# Shaping a nanobody against a clostridial DUF2493 protein

The target was a DUF2493 domain-containing protein from Clostridia. Its binding site combined a short helical stretch, neighbouring loops and several strands, forming a hydrophobic surface bordered by acidic side chains.

Target sequence: MKLLIAGSRSITDIDISPYIPEETDCIITGGAKGIDRLAEIYADKMKISKIIMRPQYKLLKRGAPLKRNEEMVEMCDMALVFWDGISKGTKHTIDYAKKIGKPIDVIE

Starting nanobody: QLQLVESGGGLVQAGGSLRLSCTASGSAYRMGWFRQGPGKEREFVAVIWLRLDFPYYVDSVKGRFTISRDNAKNTLYLQMNSLKSEDTAVYYCAAVEERRPTYDYWGKGTRVTVSS

The two are predicted to dock like this:
Amino acid sequence: MKLLIAGSRSITDIDISPYIPEETDCIITGGAKGIDRLAEIYADKMKISKIIMRPQYKLLKRGAPLKRNEEMVEMCDMALVFWDGISKGTKHTIDYAKKIGKPIDVIE
Amino acid sequence: QLQLVESGGGLVQAGGSLRLSCTASGSAYRMGWFRQGPGKEREFVAVIWLRLDFPYYVDSVKGRFTISRDNAKNTLYLQMNSLKSEDTAVYYCAAVEERRPTYDYWGKGTRVTVSS
């Protein structure tokens, strides 16, 4: 299962491992600080394949992070999102997943 | 302690259909079906996140098997269509009560034999 792990850059000290189902064989992240970094560390520790999707600033300039988030949501089977209740990028990911009917579990 | 009781296993001809049932003694966060064929390791077949109503299948059963539930009976089903000899296994119901990575509760299994 391809699991998108996304979340607020401010969240750096949570143990995400209890939330990740054993059926996960690929972890998708955006390559940012915070949750994205914790997901990469987890994937490395557990030897789970990673897809790191960074914004394409050369093509999309200011829209690159939001478009990248939408592409990650489209690619995954399920999203796991850690949100501080404030960050707008994480809110966009949540809203887009709900808009297209992607299964999503939000941890606040 | 969540208890799981499977039923519906049996002998079926290749190309046939069978429906497995798993009755749970309580609620779960995630439930699924696993199988172990002769001389093989236990493998994932199908799972459902109950609150999300999200089913997920191993590639080898996509389009042939359907996982579903009856909340009134607290029962999980696996509808198995277009059965092949490679589907011969003991099928186990498994469950997680909370958000956890691994399955803590297992049934005793029900045997499915697919013959030519």
């Amino acid at each position: 299962m391809k699991l998108l792990i996304a979340g607020s850059r401010s969240i750096t000290d949570i143990d995400i491992s209890p939330y990740i189902p054993e059926e996960t064989d690929c972890i998708i992240t955006g390559g940012a600080k915070g949750i994205d970094r914790l997901a990469e560390i987890y994937a490395d520790k557990m030897k789970i394949s990673k897809i790191i999707m960074r914004p394409q600033y050369k093509l999309l300039k200011r829209g690159a992070p939001l478009k990248r988030n939408e592409e990650m949501v489209e690619m995954c089977d399920m999203a796991l999102v850690f949100w501080d209740g404030i960050s707008k990028g994480t809110k966009h990911t949540i809203d887009y997943a709900k808009k297209i009917g992607k299964p999503i579990d939000v941890i606040e | 302690q969540l208890q799981l009781v499977e039923s519906g296993g049996g002998l079926v001809q290749a190309g046939g259909s069978l429906r497995l049932s798993c009755t749970a003694s309580g609620s779960a966060y995630r439930m699924g079906w696993f199988r172990q064929g002769p001389g093989k390791e236990r493998e994932f077949v199908a799972v459902i996140w109950l609150r999300l109503d999200f089913p997920y299948y191993v590639d080898s059963v996509k389009g042939r098997f359907t996982i579903s539930r009856d909340n009134a009976k607290n029962t999980l089903y696996l509808q198995m269509n277009s059965l092949k000899s490679e589907d011969t296994a003991v099928y186990y119901c498994a469950a997680v009560e909370e958000r956890r990575p691994t399955y803590d509760y297992w049934g005793k299994g029900t045997r499915v034999t697919v013959s030519s």

All structures and effects on binding described here were computed predictions, not measurements. Residues are numbered sequentially along each chain, without an antibody numbering scheme.

In the starting model, the binder's Trp49, Phe54 and Tyr56 covered the patch around the target's Met1 and Met78. The binder's Arg30, Phe44, Val47 and Tyr103 surrounded target Glu23, while its CDR3 loop reached target Pro18, Tyr19, Glu22, Asp105 and Ile107. Each design was made from, and compared with, the best one so far, called the parent.

## CDR3 and the acidic border

With Arg99 to Tyr and Thr102 to Ser, predicted binding came out stronger than for the starting nanobody. Arg99 had formed a salt bridge with target Asp105 and rested against Tyr19 and Ile107. Tyr99 kept these partners, now lying against Asp105 and hydrogen bonding to it. Ser102 formed a hydrogen bond with target Glu22, which threonine had only touched. Elsewhere, binder Leu52 reached target Met78, and binder Arg100 gained a backbone hydrogen bond with target Pro18.

Tyrosine plausibly suited a spot that was partly hydrophobic and partly polar, though neither mutation could be credited alone. Both were carried forward.

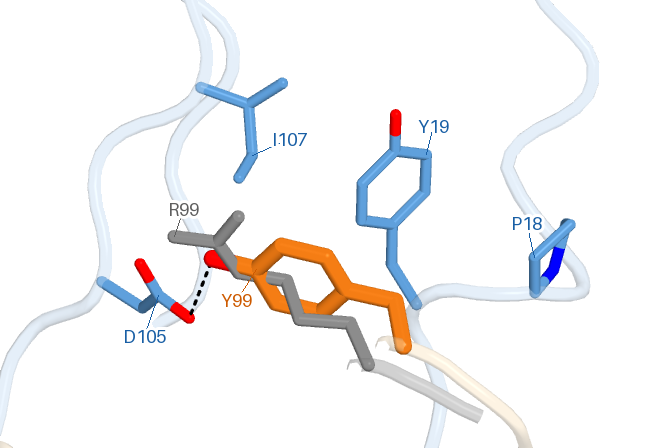
Arg99 to Tyr beside target Pro18, Tyr19, Asp105 and Ile107, with the old side chain in gray, the new one in orange and target residues in blue. In every panel, a dashed line is a polar contact in that particular model; the text counts only contacts that most of the models share.

## Around the target's Met1 and Glu23

In a word, the prediction for Phe54 to His with Tyr56 to Trp was worse, and by a wide margin. Phe54 had lain against target Asp77, Met78 and Pro103, while Tyr56 had touched Met1 and Asp77 and hydrogen bonded to the Met1 backbone. The variant could not be placed reliably, so its contacts were unknown. A more polar ring at 54, a bulkier one at 56, or both may have spoiled the fit. The parent stayed.

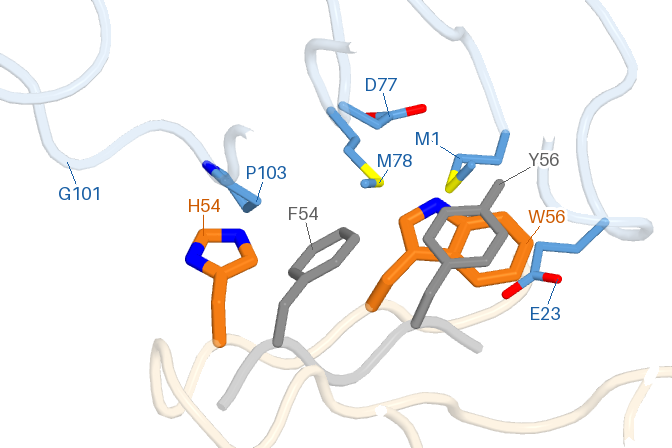
Phe54 to His and Tyr56 to Trp near target Met1, Asp77, Met78 and Pro103.

After Val47 to Asn, modelled binding moved sharply downward, and the mutation was dropped. Valine had sat against target Glu23, but no dependable arrangement emerged with asparagine. Although glutamate is charged, its stem is nonpolar, and a small hydrophobic neighbour may have suited it better.

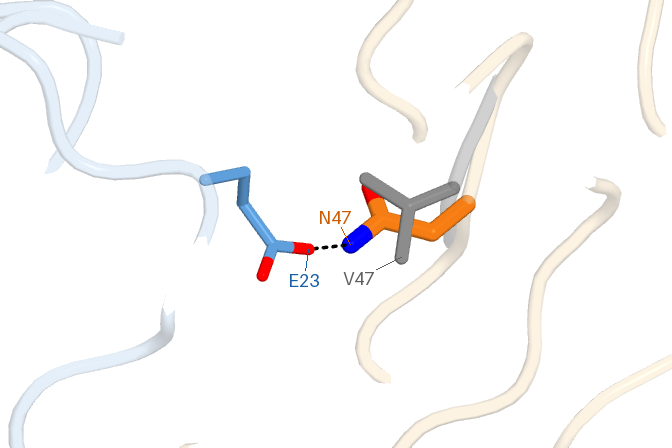
Val47 to Asn next to target Glu23.

The thing to know about Val47 to Lys with Ser102 to Arg was that the pair greatly weakened the predicted interaction. The parent's residues had contacted target Glu23 and Glu22, respectively, so positive charges might have seemed attractive. Yet the complex became uncertain, perhaps because long side chains did not fit where short ones had. Neither was kept.

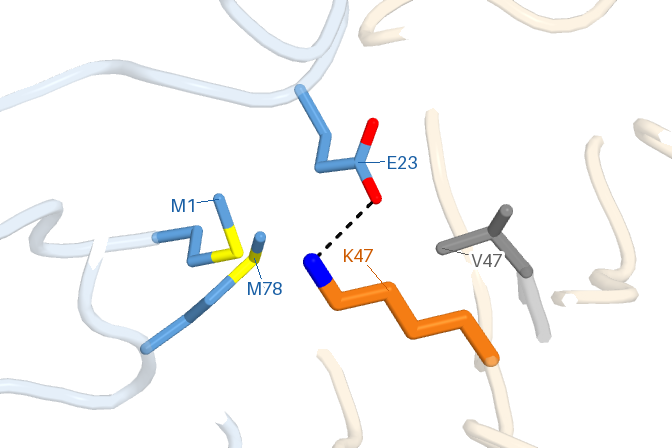
Val47 to Lys among target Met1, Glu23 and Met78.

## The helix and the hydrophobic patch

Carrying Tyr99 to Asn, the binder was expected to attach far less firmly, so tyrosine remained. Its ring had spanned target Tyr19, Asp105 and Ile107, whereas the variant had no trustworthy placement. Asparagine can also form hydrogen bonds, but it probably lacked the necessary reach and surface.

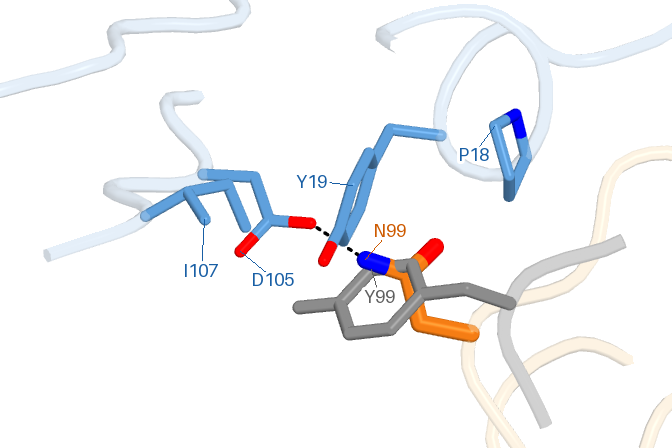
Tyr99 to Asn with target Pro18, Tyr19, Asp105 and Ile107.

With Trp49 to Lys, computed binding came out much weaker than for the parent, which was retained. Tryptophan had nestled among target Met1, Pro21 and Met78. The lysine variant found no clear binding position, consistent with the cost of putting a charge among nonpolar side chains.

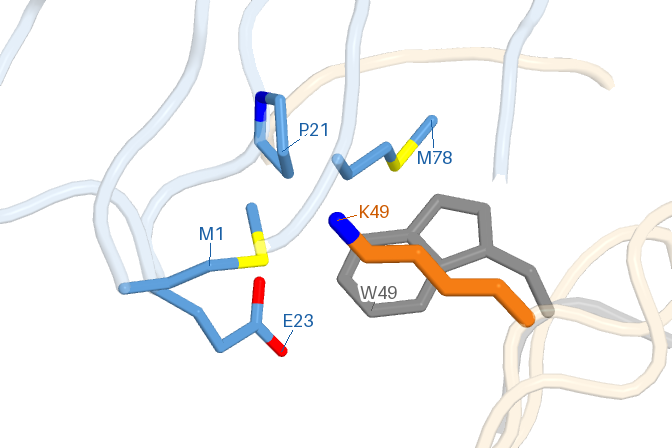
Trp49 to Lys, laid onto the parent's pose, with target Met1, Pro21, Glu23 and Met78.

Pro101 to Tyr was best summed up as far worse in the prediction, and it was discarded. Proline had leaned on target Pro18 while its backbone hydrogen bonded to that of Glu22. The new contacts could not be established, but a large ring may have crowded the site or reshaped the loop.

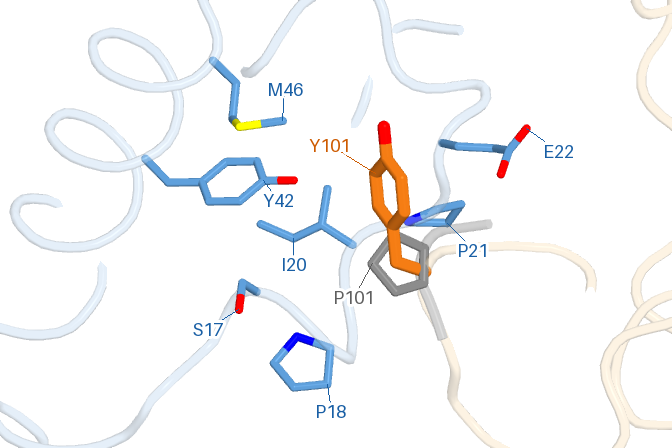
Pro101 to Tyr near target Ser17, Pro18, Ile20, Pro21 and Glu22.

Per the model, binding after Pro101 to Ala moved downward. Alanine kept the backbone hydrogen bond to target Glu22 and added one to Pro18. However, proline's snug contact with Pro18 disappeared, as did that of binder Leu52 with target Met78. Proline's shape and stiffness apparently mattered more than the added bond, and it stayed.

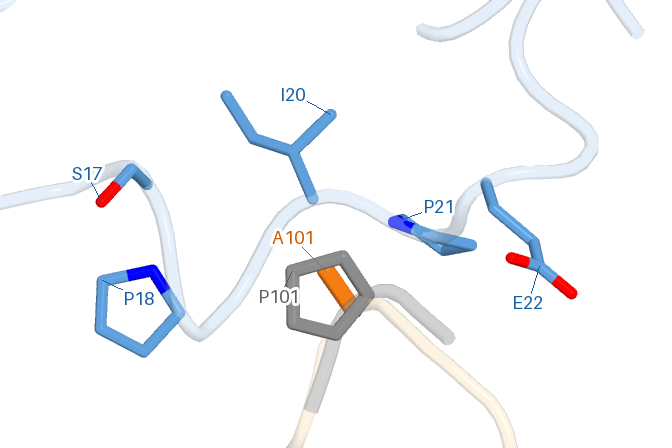
Pro101 to Ala beside target Ser17, Pro18, Ile20, Pro21 and Glu22.

The main point about Phe54 to Val with Pro101 to Tyr was that it severely weakened the modelled interaction. No reliable complex formed, and the parent stood. Valine may have covered less of target Asp77, Met78 and Pro103, but Tyr101 had already been very unfavorable alone, so valine's own effect was unknown.

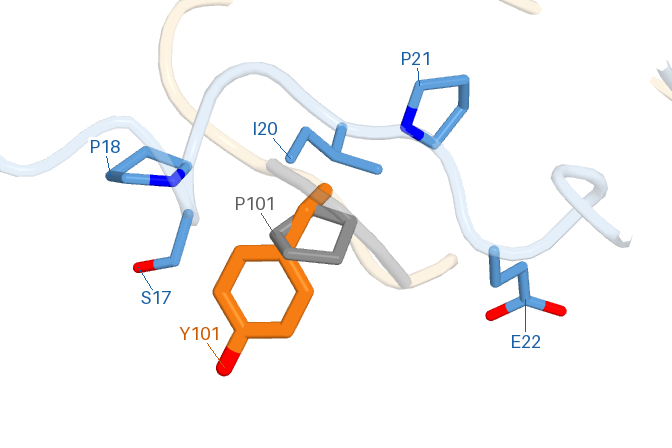
Pro101 to Tyr, overlaid on the parent's pose, near target Ser17, Pro18, Ile20, Pro21 and Glu22.

Carrying Tyr56 to His, the nanobody was predicted to hold on much less firmly, and the mutation was rejected. The variant's position on the target was unresolved. The shorter histidine may have been unable to reproduce tyrosine's hydrogen bond to the target's Met1 backbone or its coverage of Met1 and Asp77.

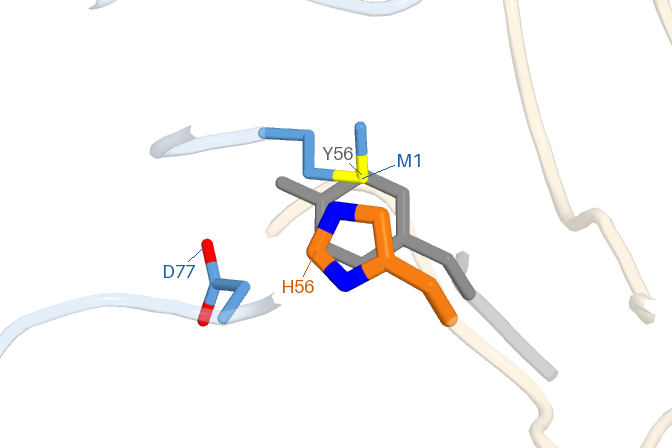
Tyr56 to His next to target Met1 and Asp77.

## CDR1 and CDR3

With Ala28 to Ser, predicted binding came out stronger than for the parent. Neither residue made steady contact with the target from this CDR1 position, so the contacts did not explain the gain. This design became the parent.

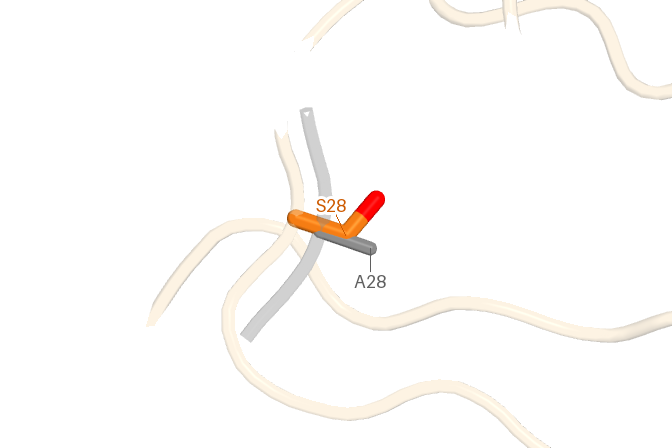
Ala28 to Ser, with no target residue close enough to be drawn.

The word for the computed effect of Arg100 to Phe was neutral. Both residues hydrogen bonded to target Pro18 backbone to backbone, which may explain why such different side chains fared about equally. The bond from binder Ser102 to target Glu22 was lost without an evident net cost. Arg100 was retained.

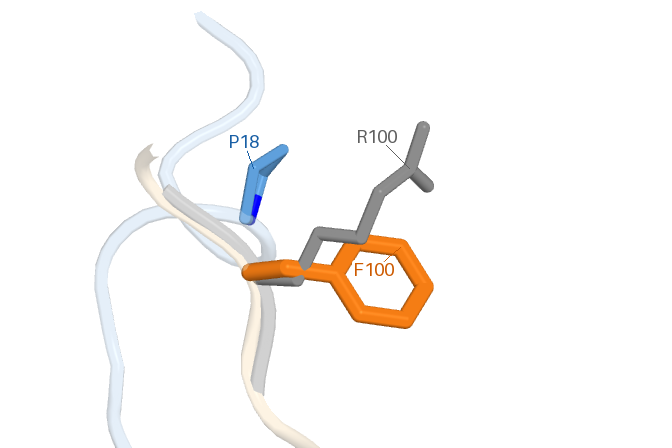
Arg100 to Phe beside target Pro18.

After Tyr99 to Arg and Ser102 to Lys, modelled binding moved steeply downward. Arginine restored the salt bridge with target Asp105 and still met Tyr19 and Ile107, but lysine only grazed Glu22, where serine had made a hydrogen bond. Binder Leu52 also lost target Met78, and binder Arg100 lost its backbone bond to target Pro18. Extra positive charge evidently did not compensate, though the two mutations' effects could not be separated. Both were dropped.

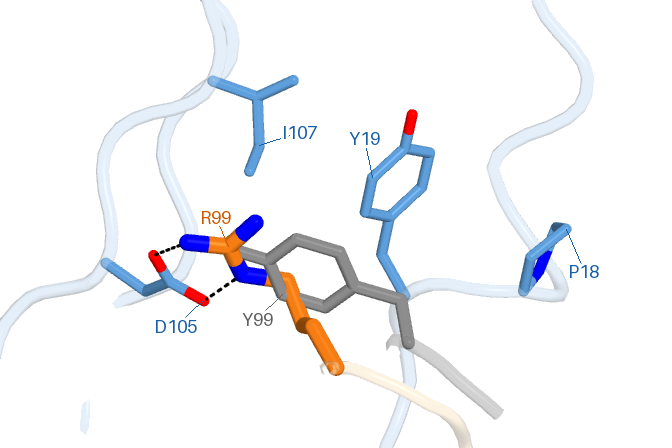
Tyr99 to Arg among target Pro18, Tyr19, Asp105 and Ile107.

What mattered about Arg30 to Leu with Tyr99 to Trp was that it greatly weakened the predicted interaction, leaving the parent in place. The model offered no credible arrangement to inspect. Arg30 had touched target Pro21 and formed a salt bridge with Glu23, a bond leucine cannot make, while tryptophan lacked tyrosine's hydroxyl and added bulk near target Asp105. Either change could have been responsible.

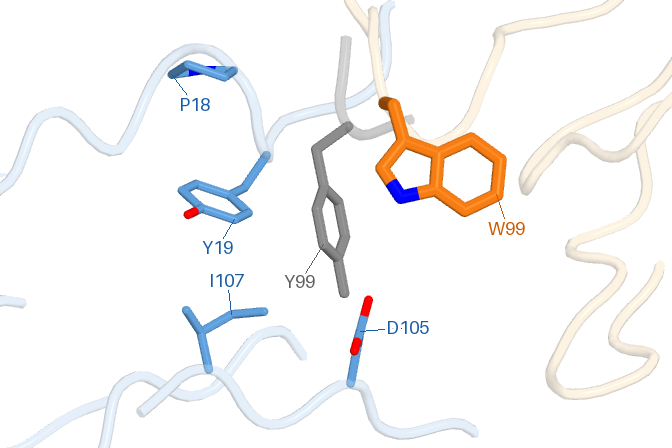
Tyr99 to Trp, laid onto the parent's pose, with target Pro18, Tyr19, Asp105 and Ile107.

## CDR2 and the target's Met78

Carrying Leu52 to Tyr, the binder was expected to attach far less firmly, so leucine stayed. In the parent it had fitted against target Met78 and Ile104. The variant could not be positioned with confidence, possibly because a longer, rigid ring did not fit this nonpolar spot.

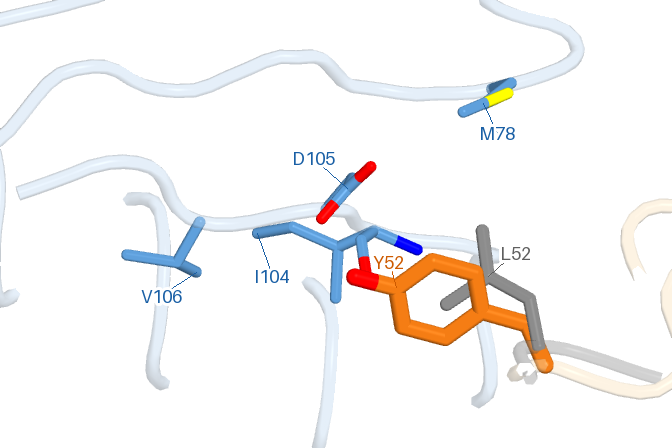
Leu52 to Tyr, overlaid on the parent's pose, near target Met78, Ile104, Asp105 and Val106.

With Trp49 to Phe, computed binding came out stronger than for the parent. Phenylalanine preserved the contacts with target Met1, Pro21 and Met78, and binder Leu52 now also reached target Asp105. The smaller ring may have let the neighbouring loop settle closer while keeping the patch hydrophobic. The mutation was kept.

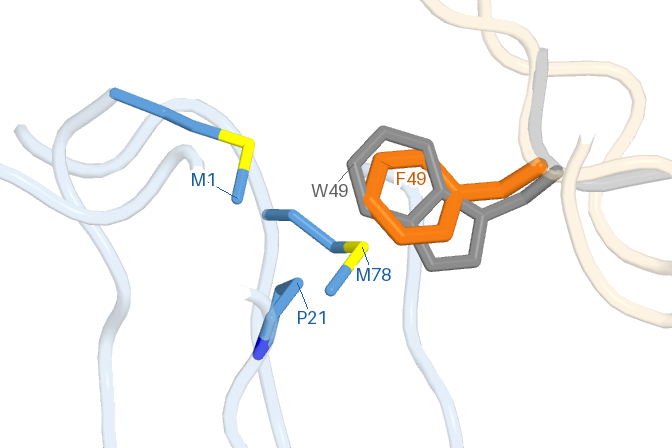
Trp49 to Phe among target Met1, Pro21 and Met78.

## The whole interface

The best design combined Ala28 to Ser, Trp49 to Phe, Arg99 to Tyr and Thr102 to Ser. Its predicted binding was far better than that of the starting nanobody, although confidence in the modelled interface was only moderate.

Final nanobody: QLQLVESGGGLVQAGGSLRLSCTASGSSYRMGWFRQGPGKEREFVAVIFLRLDFPYYVDSVKGRFTISRDNAKNTLYLQMNSLKSEDTAVYYCAAVEEYRPSYDYWGKGTRVTVSS

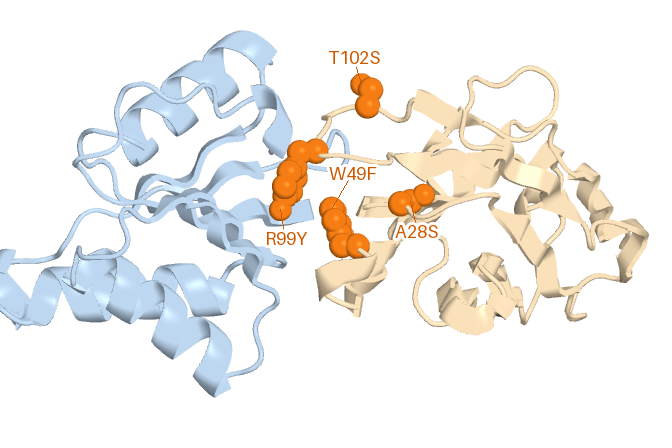
The final complex, with the target in pale blue, the binder in pale orange and side chains that differ from the start as orange spheres.

The predictions favored a closely fitted, largely hydrophobic cover for the target's Met1 and Met78 patch, supplied by binder Phe49, Leu52, Phe54 and Tyr56. Around target Glu23, the best design retained the Arg30 salt bridge, the Tyr103 hydrogen bond and the nonpolar Phe44 and Val47. Target Asp105 accepted hydrogen bonds from binder Tyr29 and Tyr99 and formed a salt bridge with binder Arg51.

In CDR3, the predictions favored tyrosine at 99 together with a small, polar serine at 102, and a rigid proline at 101. Position 100 made its contact through the backbone and tolerated phenylalanine, while serine at 28 in CDR1 helped for reasons the contacts did not reveal. They argued against polar or charged residues at 47, a charge at 49, bulky rings at 52 or 101, shorter polar side chains at 56 or 99, and adding positive charge merely because the target was acidic nearby.